# Tuning a nanobody against a bacterial MarR family transcriptional regulator

The target, a MarR family regulator or one domain of it: MEIVIKRVYEPYEESDGYRVLVDRLWPRGLTRARVHYNEWAKCLAPSTELRKAFGHDPAKWDMFQAKYVEELDANPEALAFAKKLAGPEVAAYPRVTLLYAARNEQENEAVVLAQWLPKHA

The starting nanobody, numbered sequentially rather than by an antibody scheme: EVQLVESGGGLVQPGGSLTLSCAASGSISTFNPMAWYRQAPGKKRELVAGINVFGNTKYMDSVKGRFTISRDNAKNSVYLQMNSLRAEDTAVYYCAAFRLPGRKLYEYWGQGTLVTVSS

Computed backbone of the complex, before any changes:
Amino acid sequence: MEIVIKRVYEPYEESDGYRVLVDRLWPRGLTRARVHYNEWAKCLAPSTELRKAFGHDPAKWDMFQAKYVEELDANPEALAFAKKLAGPEVAAYPRVTLLYAARNEQENEAVVLAQWLPKHA
Amino acid sequence: EVQLVESGGGLVQPGGSLTLSCAASGSISTFNPMAWYRQAPGKKRELVAGINVFGNTKYMDSVKGRFTISRDNAKNSVYLQMNSLRAEDTAVYYCAAFRLPGRKLYEYWGQGTLVTVSS
């Protein structure tokens, strides 16, 4: 199973496979039809406190990664999701695509999740 | 295999406090994470707080700053300290334990303890 990330504002492609919106907040300016998600996994998102503390500040990226991993490790919903990705419901798709709204494509929560999920599937 | 038994629920006034306890029938040192969930009537069960083996925690936003999860491996117990209770905290609270040896997720759940917040 391949896990990739994609900005939610990029056009839908059938090759995206199983599409998972991983932001806590709905992406601004998009309809549900435009987002075209299979699942909105709000429970995986960083806490509101951590999201605000990071604020997409590059100087805080190392802190964000460490703290978000701590949150995921303490989050049974994240473990259940990782198991689901390995299970038959998702296995029918050639790919899992994590959708995120952040402009910085290198330093966002989807990057952390894409690294974390395979270690726990 | 492992049984989890919650206690400490009851009736409390708004603004009050309760401590919930979860006693395991065996060692909890390998469970990662352990958690408290709650379910109010007519609502889905939701994660309240989780704690991993290193003591890192996660809280739902509405309880952060009011609730504290802790674990005591020596006593095979997990606790939820609930302060500044509100009517919306009324629910059955469940202790849960998780482990992932290899690729299989094992989940263990208690039977629940009722917390009612009412004047």

All structures and binding effects described here were predicted, and none was measured in an experiment.

## The edge of CDR3

The first candidate carried R103M, at a CDR3 arginine that only grazed target Ala121. The prediction judged it detrimental, and the starting design remained the running best. The variant could not be placed reliably on the target, and so faint an original contact did not explain the loss.

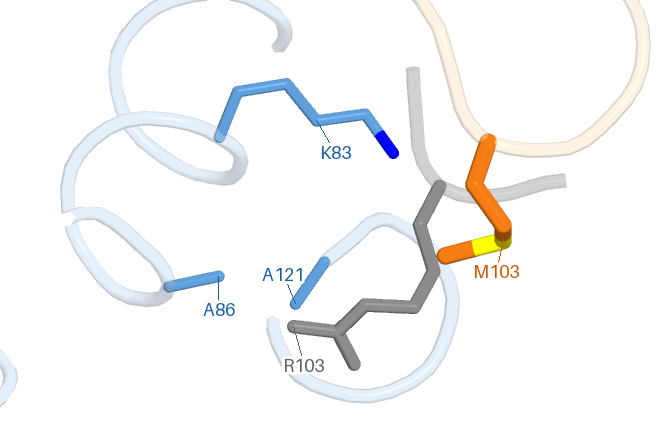
R103M near target Lys83, Ala86 and Ala121, with the old side chain gray, the new one orange and target residues blue. Each close-up shows one of several predicted models, with close polar atoms joined by dashes; the text follows the consensus of the predictions, so the two can differ.

## CDR1 and the patch around target Pro76

P33H replaced a CDR1 proline that rested against target Ala74, Pro76 and Leu79. Predicted binding dropped sharply, and the mutation was discarded. No dependable binding arrangement emerged. The bulky, polar histidine ring was probably a poor fit for this small nonpolar patch.

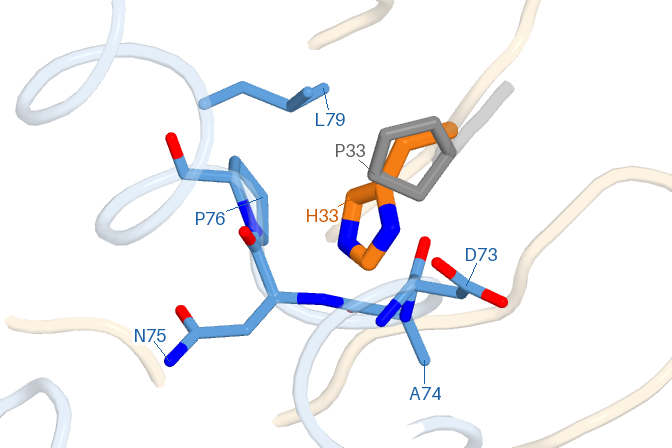
P33H, overlaid on the earlier pose, beside target Ala74, Pro76 and Leu79.

P33V exchanged the same proline for valine. Bearing this mutation, the nanobody was predicted to bind much more strongly, and it became the running best. Val33 kept all three contacts, while binder Leu100 took over from Leu105 against target Leu79. A compact, branched hydrocarbon plausibly fitted the patch more snugly than proline, without the bulk of histidine.

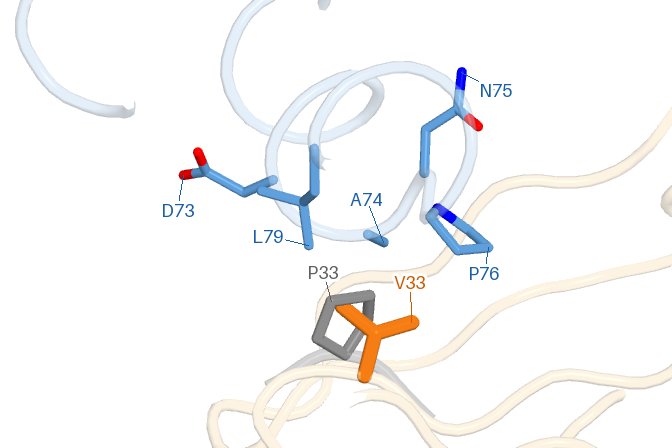
P33V beside target Ala74, Pro76 and Leu79.

## CDR3 and CDR2 along the target helices

L100Y and L105S changed two CDR3 leucines, the first lying against target Lys83 and Leu79, the second against Ala80. Once both were introduced, the modelled interaction weakened greatly, and neither was kept. The complex could not be predicted with confidence. Tyrosine may have crowded the helix, or serine may have left it uncovered.

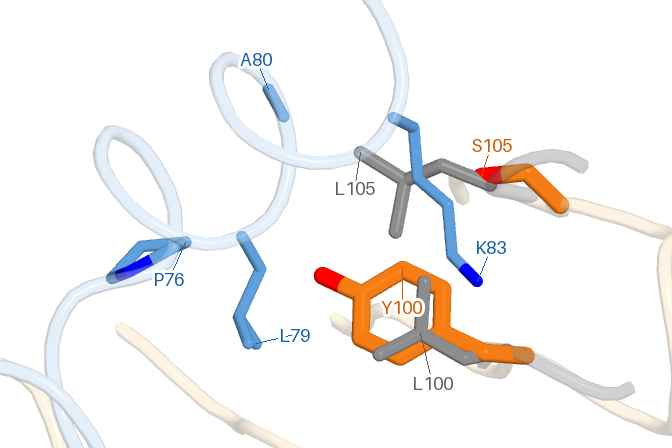
L100Y and L105S, overlaid on the earlier pose, near target Leu79, Ala80 and Lys83.

N52S shortened a CDR2 asparagine that brushed target Asp73 and Ala74. In the prediction, this candidate roughly matched the running best, which stayed in place. Ser52 settled against both residues and binder Leu105 regained target Leu79, but binder Tyr37 lost its packing against target Glu77. These shifts may have cancelled out.

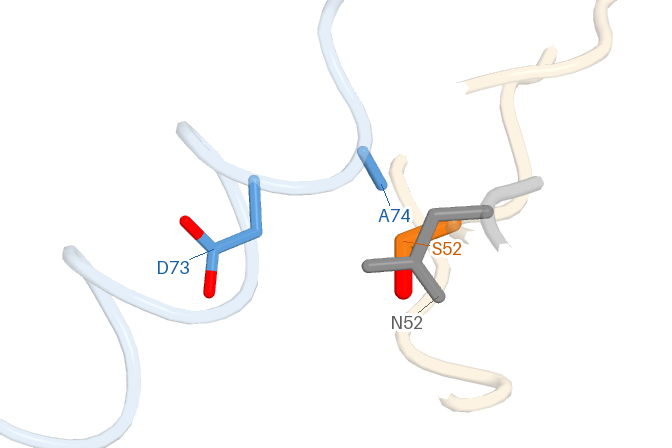
N52S beside target Asp73 and Ala74.

N56L and K58Q came together in CDR2. Binder Asn56 had leaned on target Glu70. Binder Lys58 had lain along target Glu71, Ala74 and Asn75, forming a salt bridge with Glu71 while sitting near the target's like-charged Arg24. The computed verdict was strongly detrimental, so the pair was dropped. No reliable placement was found. Losing the salt bridge, or setting leucine beside an acid, could have been responsible.

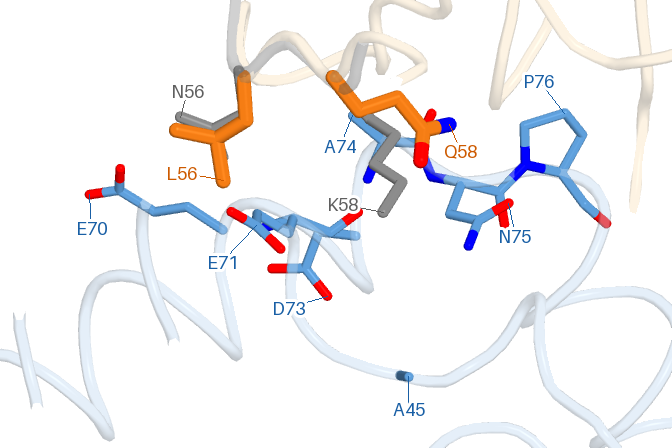
N56L and K58Q, overlaid on the earlier pose, near target Glu70, Glu71, Ala74 and Asn75.

R103G removed the CDR3 arginine side chain, which now skimmed target Lys83 and Ala86. Predicted binding fell steeply, and the arginine stayed. Gly103 made a backbone hydrogen bond to target Lys83, so the contacts alone did not account for the fall. Since methionine had also fared poorly, arginine may have helped through its charge or by shaping the loop.

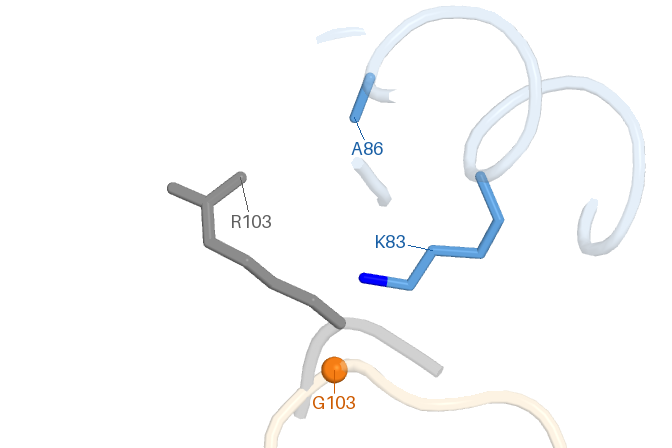
R103G near target Lys83 and Ala86.

N56E and F98R altered binder Asn56, which touched target Glu70, and binder Phe98, which covered target Pro76. With both charges added, the nanobody was expected to bind far less strongly, and the running best stood. Its position on the target was uncertain. Glutamate could have repelled Glu70, and arginine would have replaced an aromatic face well suited to a proline ring, but the effects could not be separated.

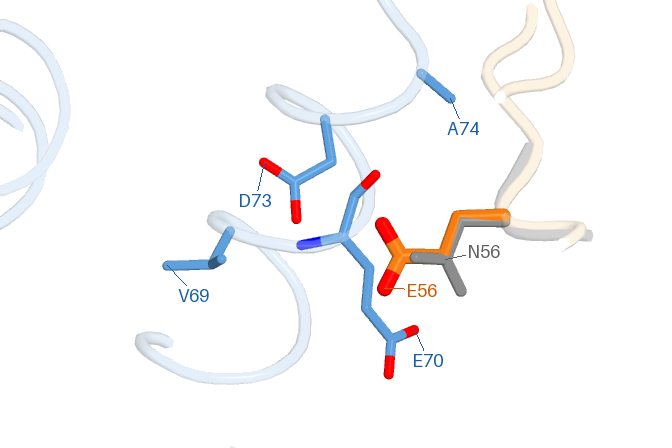
N56E, overlaid on the earlier pose, near target Glu70, Asp73 and Ala74.

I51E and G102L changed a CDR2 isoleucine that scarcely reached target Ala74 and a CDR3 glycine whose backbone hydrogen-bonded to target Lys83. The modelled interaction weakened markedly, and both were set aside. Glu51 still only grazed Ala74, while Leu102 held no stable contact. Leucine may have distorted a turn that needed glycine, or glutamate may have disturbed the nanobody's own packing.

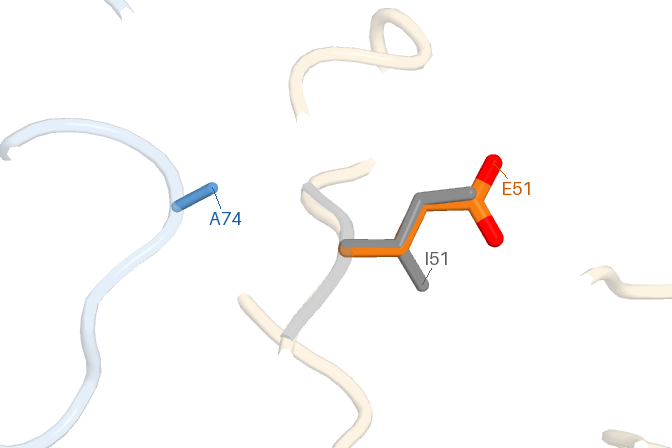
I51E near target Ala74.

F54A and L100I trimmed a CDR2 phenylalanine with no lasting target contact and reshaped the CDR3 leucine lying on target Leu79 and Lys83. This candidate outperformed the running best in the prediction, so both mutations were carried forward alongside P33V. Ala54 likewise made no lasting contact, Ile100 kept both partners, and binder Leu105 regained target Leu79. Isoleucine's branching may have let the CDR3 side chains share the helix better, although neither mutation was tested alone.

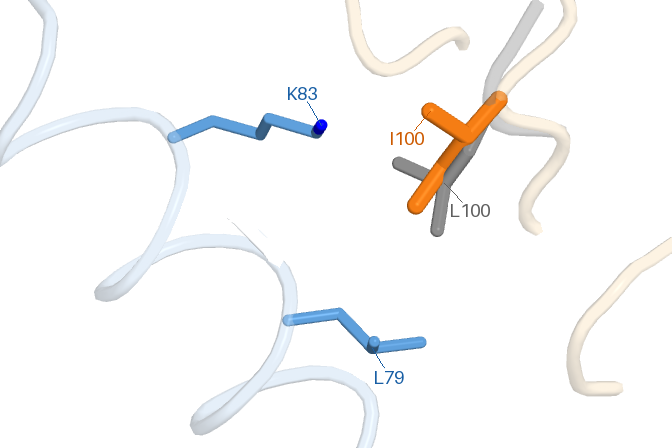
L100I beside target Leu79 and Lys83.

## CDR2 and the target's Glu70 and Glu71

K58Y replaced the binder lysine that lay along target Glu71, Ala74 and Asn75, still close to Arg24. The prediction rated it highly detrimental, and lysine was retained. Tyr58 kept Ala74 and Asn75 but lost Glu71. Binder Val33 and Leu105 both left target Leu79, and binder Tyr37 lost its hydrogen bond to target Glu77. A flexible, positive side chain near Glu71 seemed to help seat the whole nanobody, despite the nearby arginine.

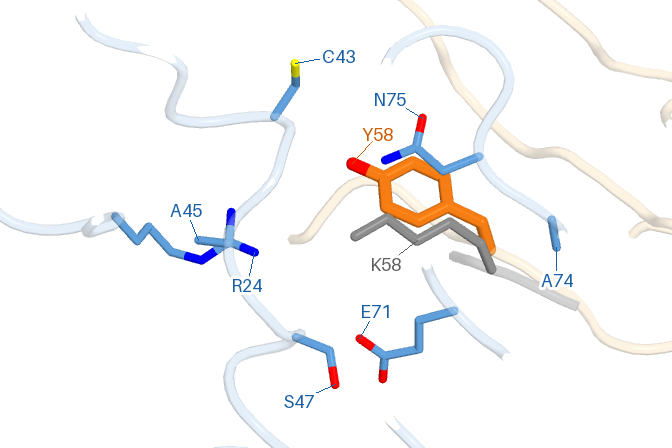
K58Y among target Arg24, Glu71, Ala74 and Asn75.

N56R and T57H changed binder Asn56, on target Glu70, and binder Thr57, which lightly touched target Glu70, Glu71 and Ala74. Computed binding dropped, and the pair was not kept. Arg56 formed a salt bridge with Glu70, His57 brushed only Ala74, and binder Leu105 lost target Leu79. Surface salt bridges often yield little because both charges must shed water, so this one may not have repaid the lost packing.

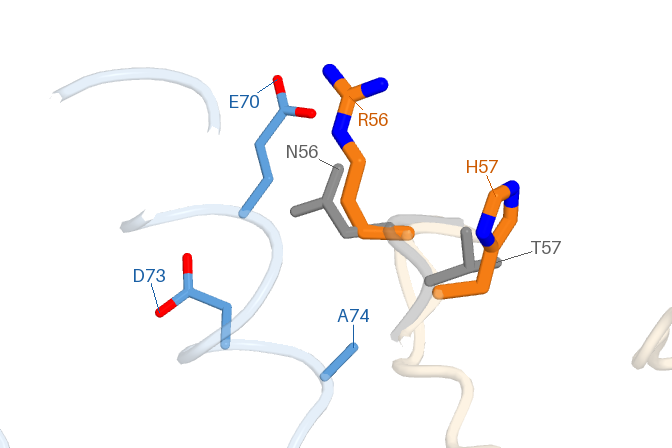
N56R and T57H near target Glu70, Asp73 and Ala74.

## The loops facing target Glu70 to Lys83

R103G was then applied to the current running best, where binder Arg103 just reached target Lys83. The resulting nanobody was predicted to bind much less strongly and was discarded. Gly103 again hydrogen-bonded to Lys83 through its backbone, while binder Leu105 slipped off target Leu79. This was consistent with arginine supporting the shape of CDR3.

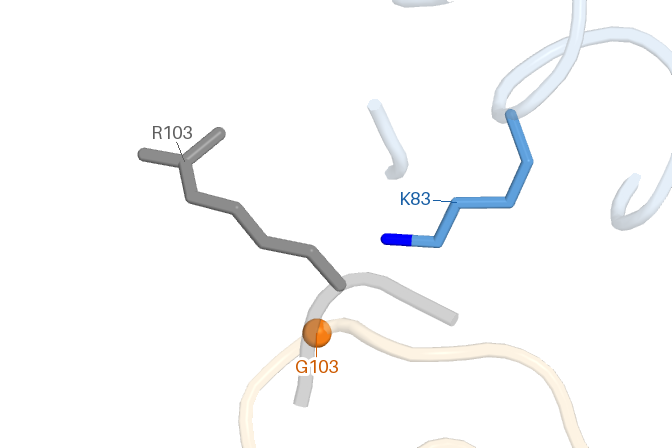
R103G beside target Lys83.

N52S and R103G were combined, at binder residues that grazed target Asp73 and Ala74, and target Lys83, respectively. With both in place, the modelled interaction weakened, leaving the running best unchanged. Ser52 rested against Asp73 and Gly103 made its backbone bond to Lys83, but binder Asp61 lost a salt bridge with target Arg24. The setback was smaller than with R103G alone, for reasons the contacts did not reveal.

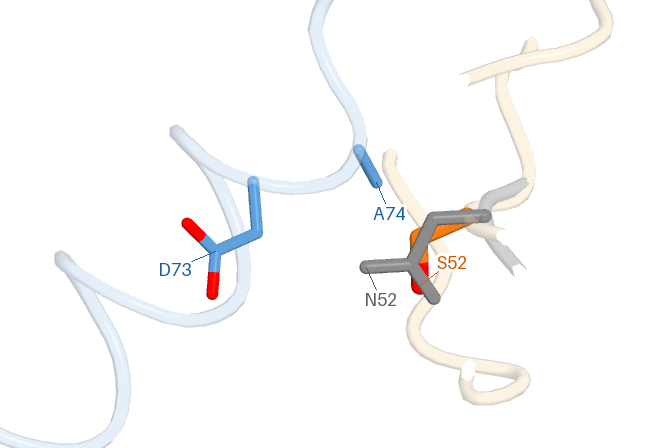
N52S near target Asp73 and Ala74.

N56H and K58L revisited binder Asn56, against target Glu70, and binder Lys58, along target Glu71, Ala74 and Asn75. This candidate underperformed the running best in the prediction and was dropped. His56 kept Glu70, Leu58 kept Glu71 and Asn75 but lost Ala74, and binder Leu105 lost target Leu79. Like glutamine and tyrosine before it, leucine removed the positive charge at position 58, a plausible shared cause, although histidine may also have contributed.

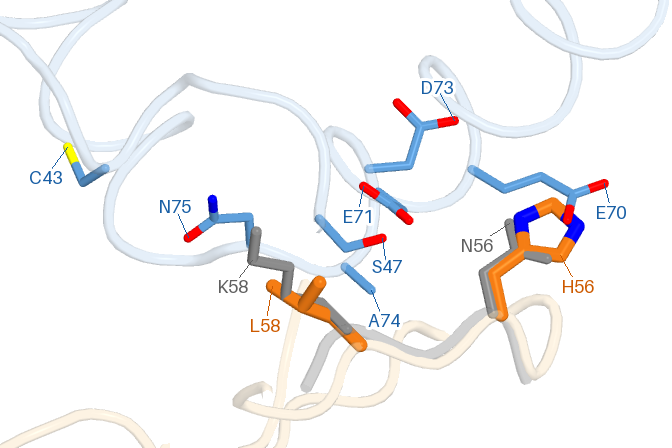
N56H and K58L near target Glu70, Glu71, Ala74 and Asn75.

G50V and N52R enlarged two CDR2 residues: Gly50, which skimmed target Ala74, and Asn52, which skimmed target Asp73 and Ala74. The computed effect was severely detrimental, and neither was adopted. No trustworthy complex emerged. There was probably too little room against the helix for one or both larger side chains.

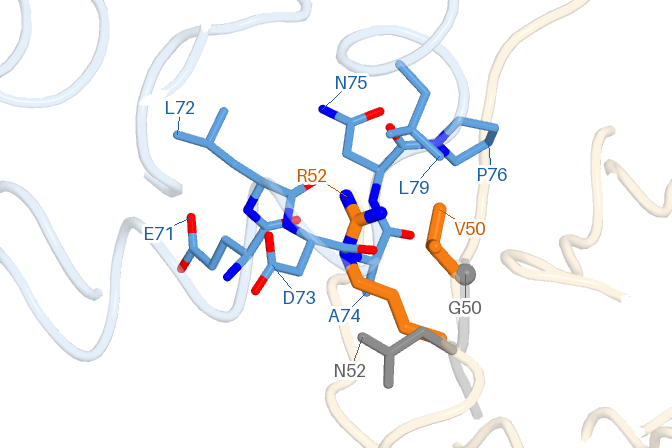
G50V and N52R, overlaid on the earlier pose, near target Asp73, Ala74 and Pro76.

## The whole interface

The best design overall carried P33V, F54A and L100I. It was predicted to bind far better than the starting nanobody, with a confidently modelled interface.

Its sequence: EVQLVESGGGLVQPGGSLTLSCAASGSISTFNVMAWYRQAPGKKRELVAGINVAGNTKYMDSVKGRFTISRDNAKNSVYLQMNSLRAEDTAVYYCAAFRIPGRKLYEYWGQGTLVTVSS

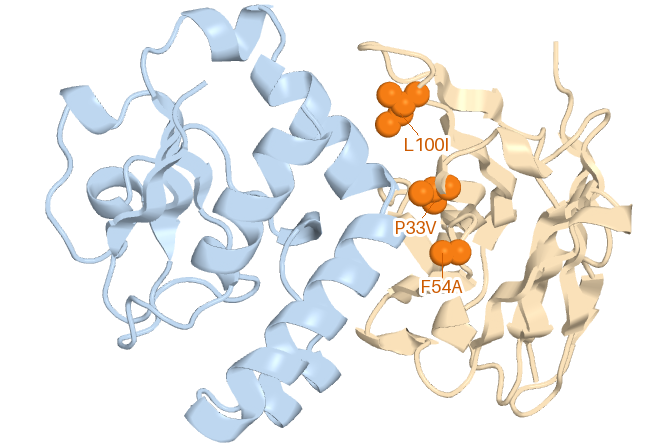
The final complex, with the target pale blue, the binder pale orange and the side chains changed by P33V, F54A and L100I as orange spheres.

The predictions favored a close-fitting nonpolar surface over target Ala74, Pro76, Leu79 and Ala80. On the binder, that meant a compact valine at position 33, the only mutation that helped when tried alone, together with aromatic Phe98 and aliphatic Ile100 and Leu105. Framework residues Tyr37 and Leu47 also covered target Pro76.

Around this core, the favored binder kept a small, neutral Asn56 against target Glu70, a positive Lys58 beside target Glu71, and Arg103 in CDR3 despite its sparse contacts. Its framework supplied polar links that were never varied: Tyr37 to target Glu77, Asp61 to target Arg24 and Thr48, and Lys64 to target Glu49.

The predictions disfavored histidine at binder position 33, tyrosine at 58, and methionine or glycine at 103. Paired mutations argued more tentatively against bulk at 50 and 52, new charges at 51, 56 and 98, polar replacements at 100 and 105, and the loss of Gly102. A new hydrogen bond or salt bridge did not improve predicted binding when packing against target Leu79 was lost along with it.